# Tuning a minibinder against a Burkholderiales glycosyltransferase domain-containing protein

The target was a glycosyltransferase domain-containing protein from Burkholderiales, possibly a single domain of it.

Target sequence: MPGDGTWLHKQASNSDLSPRRNARRHKILSQDYTDTQYSIWVDSNVALRVPAAVLVDEYLHSSDIAVFSHSSRSCTYEEAKRCMELEIDSSDLMSGQMEKYRADSFPENYGLAETTVVVRRNSARVSGFNARWWAEVCQHSVRDQLSFMYVVRSTNLAVHFIRPTKYLNSHFSITNRPAGRERISLI

Starting binder: MEVEIENKVYKEGDKLTATFILRSGDKEDSQEFIDELKDEFKDAVTYEFLPNNVAIVKISVPIKDVEQ

Predicted complex (target, then binder):
């Protein structure tokens, strides 16, 4: 699997972006960091128990992207409310983002991704999605889960929701809590 | 590294179960992880603190509730 599937571990570069946005750039713009057929993003506190190719084979099929289905919420607006309660990001930014989405008739209960694992086909369609997703993160909250389904809808991307969540999924393990810097795996 | 985590996932009857062994130098770090799980899984989370800053955490949910 390593070396044949072009599965690479890369540390996020510390560019002229804020640390949070720099980490999100490496996650979101996968086409800038790999020229392989597929890529898999894995947050630093998650590890694979199976070869990366198994995730592609099981989860992508005819879909463009696979992410976890959020285990407890299915609504971007409810997620934003929870993020504001937890002070995950600026409440002003998240409120403004949700006002934009409501003005654009983005539906409640449209589904909610949990993006600690992102399995992608490296196609032109996905590259376009990634660019739009990055644009949302740059304009709004760095909490990329708030924009994910909005961009899915606007680009008509085919999403597969991985179930169950990472805590209960035998393909993944939860590793040490991060020391304040995300580990990035581009595969 | 604030918390070392070992975890397993297995089927237990009609339930899907995850167990976690948490080791930290500070119980508050383990409690923080437990609280995150309780926020997501509510009453499905059980836990026990053992000597030497070890915690055992279990999440058990009906399989039908996690596979749609």
């Amino acid at each position: 699997m390593p070396g044949d599937g072009t599965w690479l571990h890369k540390q996020a570069s510390n560019s002229d972006l804020s640390p949070r946005r720099n980490a999100r750039r490496h996650k979101i713009l996968s086409q800038d960091y790999t020229d392989t057929q597929y890529s898999i993003w894995v947050d630093s506190n998650v590890a694979l128990r199976v070869p990366a190719a198994v995730l592609v084979d099981e989860y992508l099929h005819s879909s463009d992207i696979a992410v976890f289905s959020h285990s407890s919420r299915s609504c971007t607006y409810e997620e934003a409310k929870r993020c504001m309660e937890l002070e995950i990001d600026s409440s002003d930014l998240m409120s403004g983002q949700m006002e934009k989405y409501r003005a654009d008739s983005f539906p409640e209960n449209y589904g909610l991704a949990e993006t600690t694992v992102v399995v992608r086909r490296n196609s032109a369609r996905v590259s376009g999605f990634n660019a739009r997703w990055w644009a949302e993160v740059c304009q709004h909250s760095v909490r990329d889960q708030l924009s994910f389904m909005y961009v899915v809808r606007s680009t008509n991307l085919a999403v597969h929701f991985i179930r169950p969540t990472k805590y209960l999924n035998s393909h993944f393990s939860i590793t040490n809590r991060p020391a304040g810097r995300e580990r990035i795996s581009l595969i | 590294m604030e918390v070392e985590i070992e975890n397993k996932v297995y089927k237990e009857g009609d339930k899907l179960t995850a167990t976690f062994i948490l080791r930290s130098g500070d119980k508050e770090d383990s409690q923080e992880f437990i609280d995150e799980l309780k926020d997501e899984f509510k009453d499905a989370v059980t836990y026990e603190f053992l000597p030497n800053n070890v915690a055992i955490v279990k999440i058990s949910v009906p399989i039908k509730d996690v596979e749609q």

All structures here were predicted, and every verdict on binding was computed from them rather than measured.

## The binder's helix and the target's Y167

In round 1, the F33R variant was predicted to bind far less tightly than the running best, then the starting design. F33, on the binder's helix, had rested against the target's Y167, I174 and R177, and with arginine there the binder could not be placed reliably. The mutation removed a greasy ring and would have set a positive charge beside the target's R177, either of which could explain the loss. It was dropped.

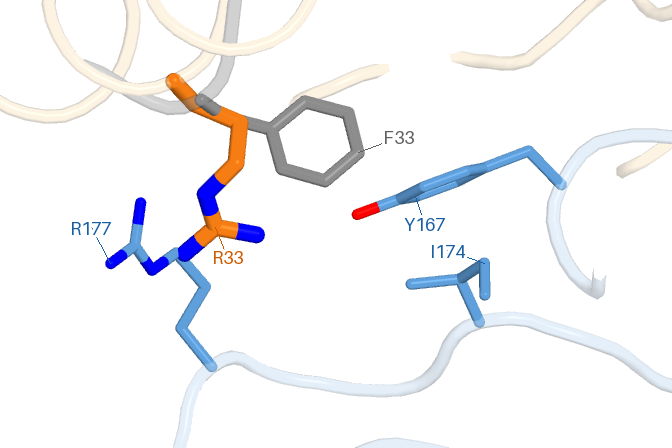
F33R laid onto the earlier design's pose, with the old side chain in gray, the new one in orange and the target's Y167, I174 and R177 in blue. Only one of the repeated predictions is pictured each time, with dashes for its possible hydrogen bonds; the text follows the consensus of the predictions, so the two can differ.

Round 2, A18V/L37E, left the predicted hold on the target far looser. The binder's A18, on its second strand, had only grazed the target's Y167 and L168, while L37, on the helix, had leaned on Y167. Again no trustworthy complex emerged. Burying a carboxylate in place of leucine is costly, so I suspect L37E, but the valine could also have crowded the site. Neither was kept.

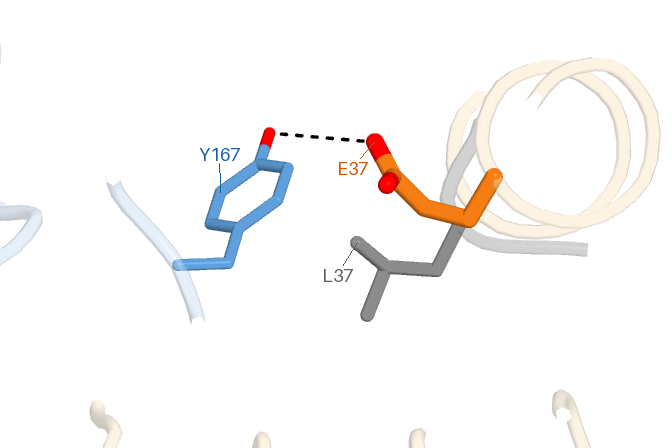
L37E on the binder, with the target's Y167.

With D39E in round 3, the modelled association seemed to hold. Glutamate at this helix position made the same salt bridge to the target's R82 as aspartate had, and the binder's neighbouring E40 picked up a hydrogen bond to the target's T165. Either acid apparently reached the arginine well enough, and D39 stayed.

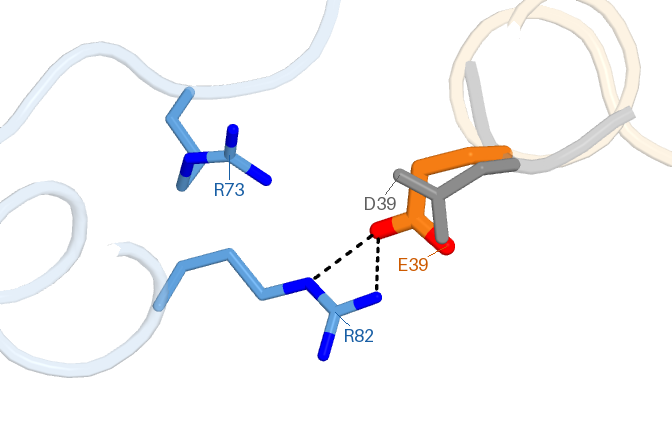
D39E on the binder, with the target's R73 and R82.

F33Y, in round 4, was predicted to hurt binding. Tyrosine only brushed the target's Y167, I174 and R177, where phenylalanine had sat snugly. The binder's I5 gained a backbone hydrogen bond to the target's N176, but I5, F20 and I59 lost contact with the target's T175, I174 and L168, respectively. Together with the arginine result, this suggested a site that dislikes a longer side chain with a polar tip. F33 stayed.

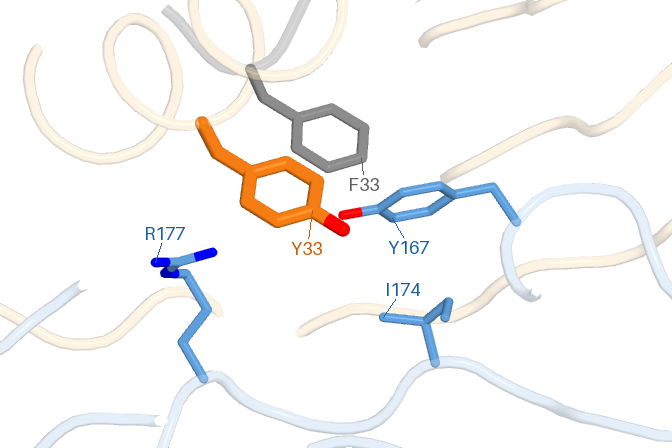
F33Y on the binder, with the target's Y167, I174 and R177.

Round 5 made E40N/E67M, and binding was expected to be better. On the binder's helix, N40 kept glutamate's hydrogen bond and contact with the target's S71 but no longer lay against Y167. In the binder's C-terminal loop, E67 had found no steady partner, whereas M67 settled against the target's R163 and P164. The binder's E36 also gained a hydrogen bond to Y167, and its F41 reached S71.

A neutral amide can bond to serine without burying a charge, and methionine suits a proline ring and an arginine's aliphatic stem. Either mutation could have helped, and they were not tested apart. This variant became the running best.

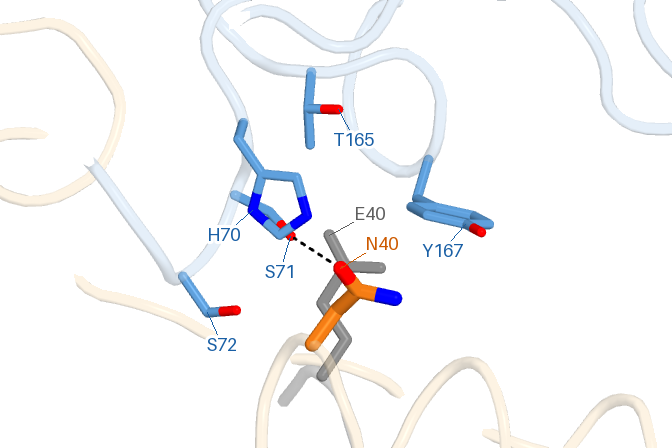
E40N on the binder, with the target's H70, S71, S72, T165 and Y167.

## The binder's strands and the target's long loop

In round 6, the V9P variant was predicted to bind less tightly than the running best. V9, on the binder's first strand, had touched the target's L168, and proline extended that contact to N169 and S170. However, the binder's N7 lost its side-chain hydrogen bond to the target's R49, its bond to the I174 backbone and its contact with S173. Proline restricts the backbone and may have pulled this asparagine out of position. V9 stayed.

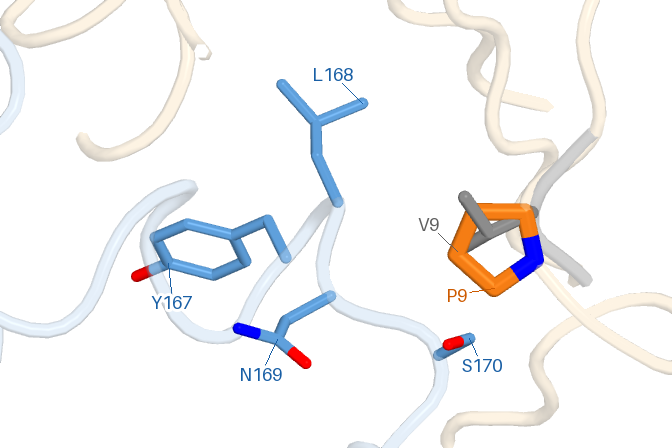
V9P on the binder, with the target's Y167, L168, N169 and S170.

Round 7, A18W/F41W, loosened the modelled grip drastically, and the prediction gave no dependable binding arrangement. The binder's F41 had nestled against the target's S71, Y167 and L168, and A18 had lain at the fringe of the latter two. Two tryptophans probably overfilled that space or disturbed the binder's own fold. Neither could be blamed individually, and both were discarded.

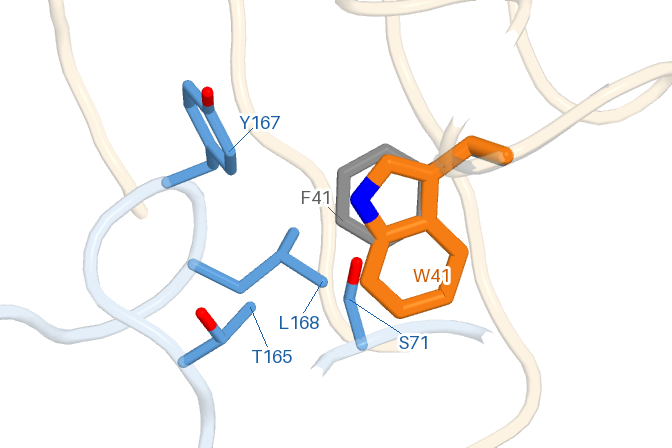
F41W laid onto the earlier design's pose, with the target's S71, T165, Y167 and L168.

With N7H in round 8, the predicted association improved. Like asparagine, histidine on the binder's first strand bonded through its backbone to the target's R49, hydrogen-bonded to the I174 backbone and lay against I174. It gave up the side-chain bond to R49 and the contact with S173, but now rested on the target's Y167 and bonded to its backbone too. An imidazole offers both a flat face and polar nitrogens, which plausibly suited a site mixing hydrophobic side chains with exposed backbone.

Nearby, the binder's I5 paired backbone to backbone with the target's T175, while V3 touched and E32 formed a salt bridge with the target's R177. These gains apparently outweighed the contacts that the binder's L16 and F33 lost with L168 and I174. N7H joined the running best.

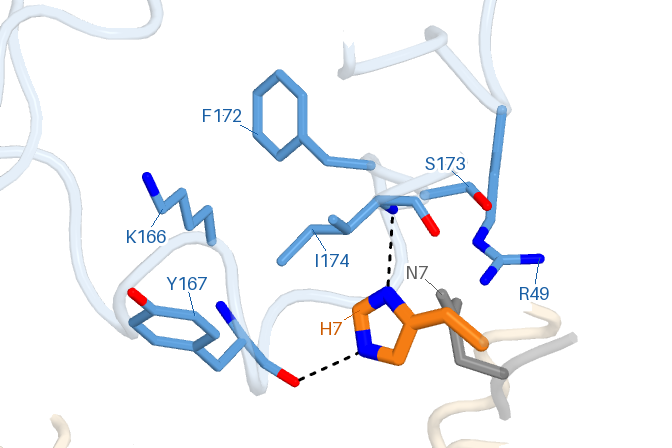
N7H on the binder, with the target's R49, K166, Y167, F172, S173 and I174.

M1G/E2L, in round 9, was predicted to hurt binding badly. Position 1, at the binder's N-terminus, hardly engaged the target as either residue. E2 had touched and hydrogen-bonded to the target's N176, whereas L2 lay against R177 and took over the backbone pairing that the binder's V3 had made with it. The binder's I5 lost the target's I174, while E4 gained a salt bridge to R49 and a hydrogen bond to S173. This looked like a slip in strand register that the new bonds could not repay. Both mutations were dropped.

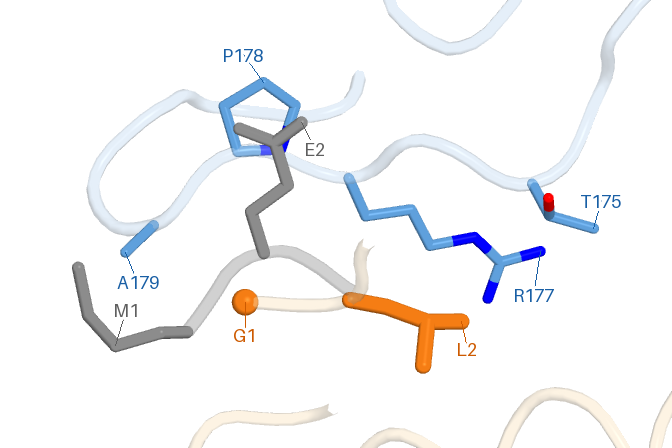
M1G/E2L, with the old binder laid onto the new pose and the target's T175, R177, P178 and A179.

Round 10 made T19V/D26K, and binding was expected to be poorer. Neither binder position, 19 on the second strand or 26 in a loop, touched the target steadily before or after. The binder's F20 and F33 regained the target's I174, but E2, V3 and I5 loosened from N176, R177 and T175. The contacts did not explain how the mutations caused this, and neither was kept.

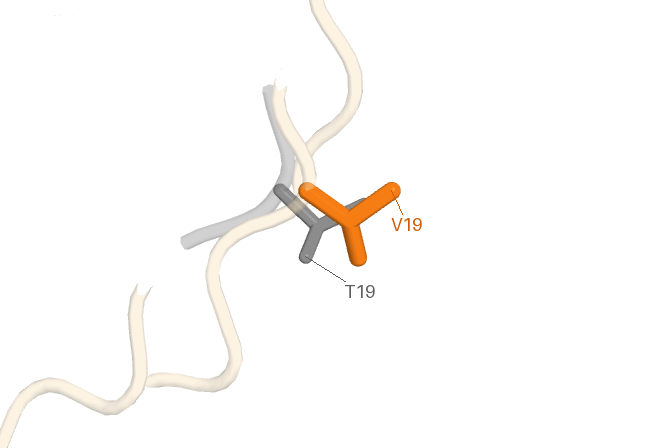
T19V on the binder, with no target residue close enough to be drawn.

Round 11 tried V9P again, now alongside H7, and the variant was predicted to bind about as tightly as the running best. Proline kept valine's contacts with the target's L168, N169 and S170 and added R49. The binder's H7, L16 and F33 gained contacts, while E2, V3 and I5 lost some. Unlike N7 in round 6, H7 kept its hydrogen bonds, so the cost of proline seemed to depend on its neighbour. With no net gain, V9 stayed.

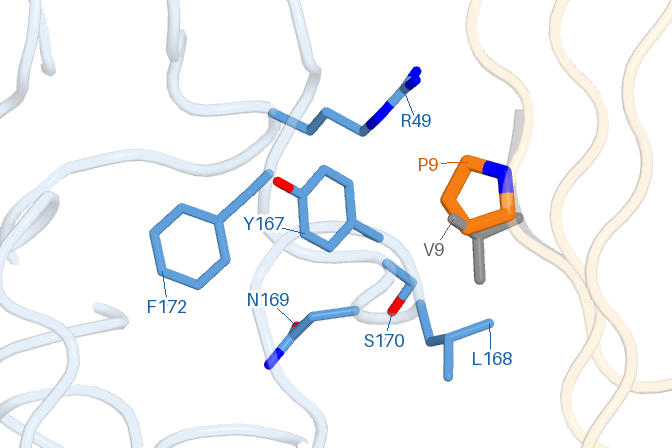
V9P on the binder, with the target's R49, Y167, L168, N169, S170 and F172.

Round 12, E4V, left the computed hold looser. On the binder's first strand, E4 had only skimmed the target's T175, whereas valine lay against I174 and made a backbone hydrogen bond to N176. Yet the binder's I5 lost I174, and both V3 and I5 lost their backbone pairing with the target. Valine may have competed with I5 for the same hydrophobic spot and drawn the strand out of line. It was not kept.

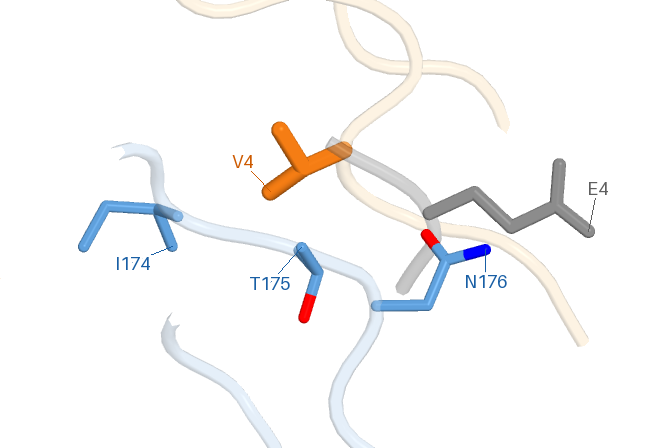
E4V on the binder, with the target's I174, T175 and N176.

With H7K/M67L in round 13, the modelled association deteriorated. The binder's K7 still touched the target's Y167, but traded histidine's bonds to R49, Y167 and I174 for bonds to the backbone of K166, N169 and F172. L67 kept the target's P164 but no longer reached R163. The binder's V3 also came away from the target's R177, and its K42 sat close to the like-charged R73. Losing the ring or methionine's reach could each have mattered, and both mutations were dropped.

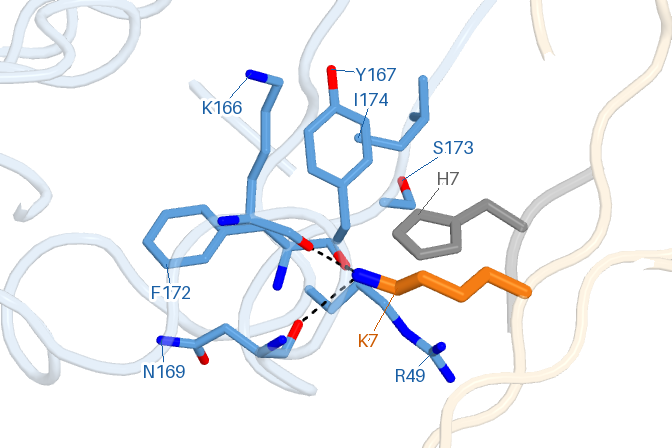
H7K on the binder, with the target's R49, K166, Y167, N169, F172, S173 and I174.

## The binder's C-terminal loop and the target's P164

V66Q, in round 14, seemed not to matter for predicted binding. The binder's V66 had touched the target's P164, while glutamine lay against L168 instead, as did the binder's L16. One modest contact apparently replaced another, and V66 stayed.

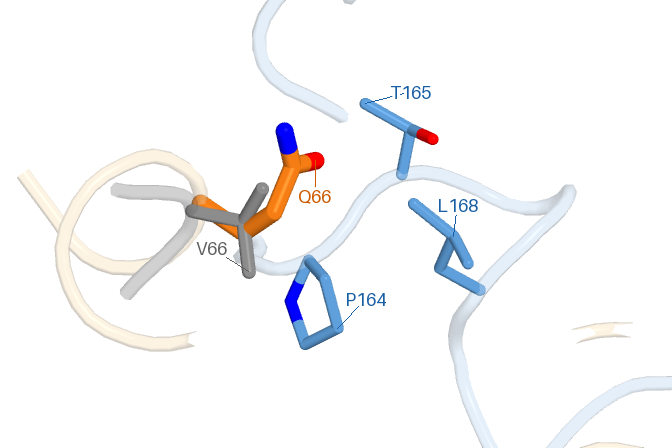
V66Q on the binder, with the target's P164, T165 and L168.

Round 15 made V66L, and binding was expected to be comparable. Leucine spanned the target's P164 and L168, and the binder's A18 also met L168. The extra contact brought no evident benefit, suggesting a forgiving position at the rim of the interface. V66 again stayed.

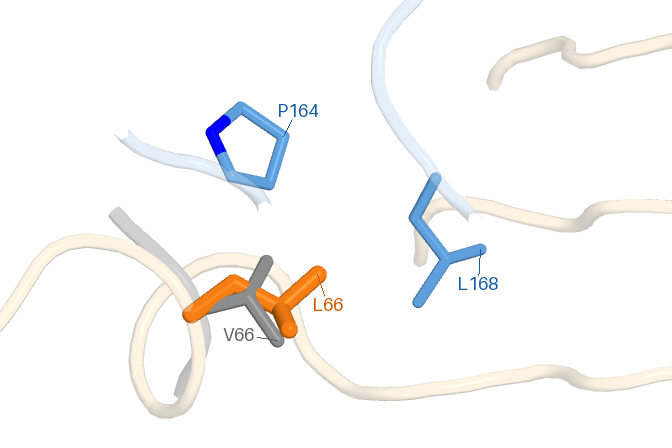
V66L on the binder, with the target's P164 and L168.

## What the target wants from a binder

The best design overall came from round 8 and carried N7H/E40N/E67M. It was predicted to bind far better than the starting design, with a confidently modelled interface.

Final binder: MEVEIEHKVYKEGDKLTATFILRSGDKEDSQEFIDELKDNFKDAVTYEFLPNNVAIVKISVPIKDVMQ

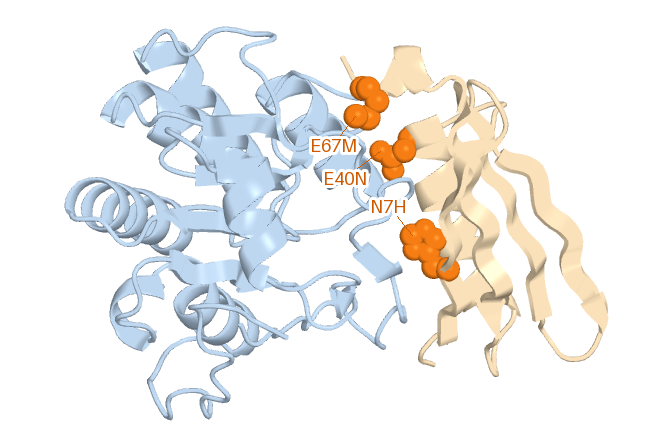
The whole final complex, with the target in pale blue, the binder in pale orange and the side chains that differ from the start as orange spheres.

The predictions favored a close hydrophobic fit around the target's Y167 and L168, supplied by the binder's F20, F33, L37 and F41. Position 33 preferred phenylalanine to tyrosine or arginine. Charge or extra bulk in this core looked risky, although positions 18, 37 and 41 were only changed in pairs.

They also favored histidine at binder position 7, against the target's Y167 and I174, with V3 and I5 paired to the backbone of the target's R177 and T175. Variants that disturbed this pairing usually fared worse, even when they added contacts elsewhere, and proline at binder position 9 was at best neutral.

Around the core, the favored design set the binder's acidic E32 and E36 against the target's R177, and D39 against R73 and R82. Neutral N40 by the target's S71 and S72 and flexible M67 over its R163 and P164 were favored as a pair. There was room for choice at binder position 39, which took either acid, and at 66, where valine, leucine and glutamine were predicted to serve about equally well.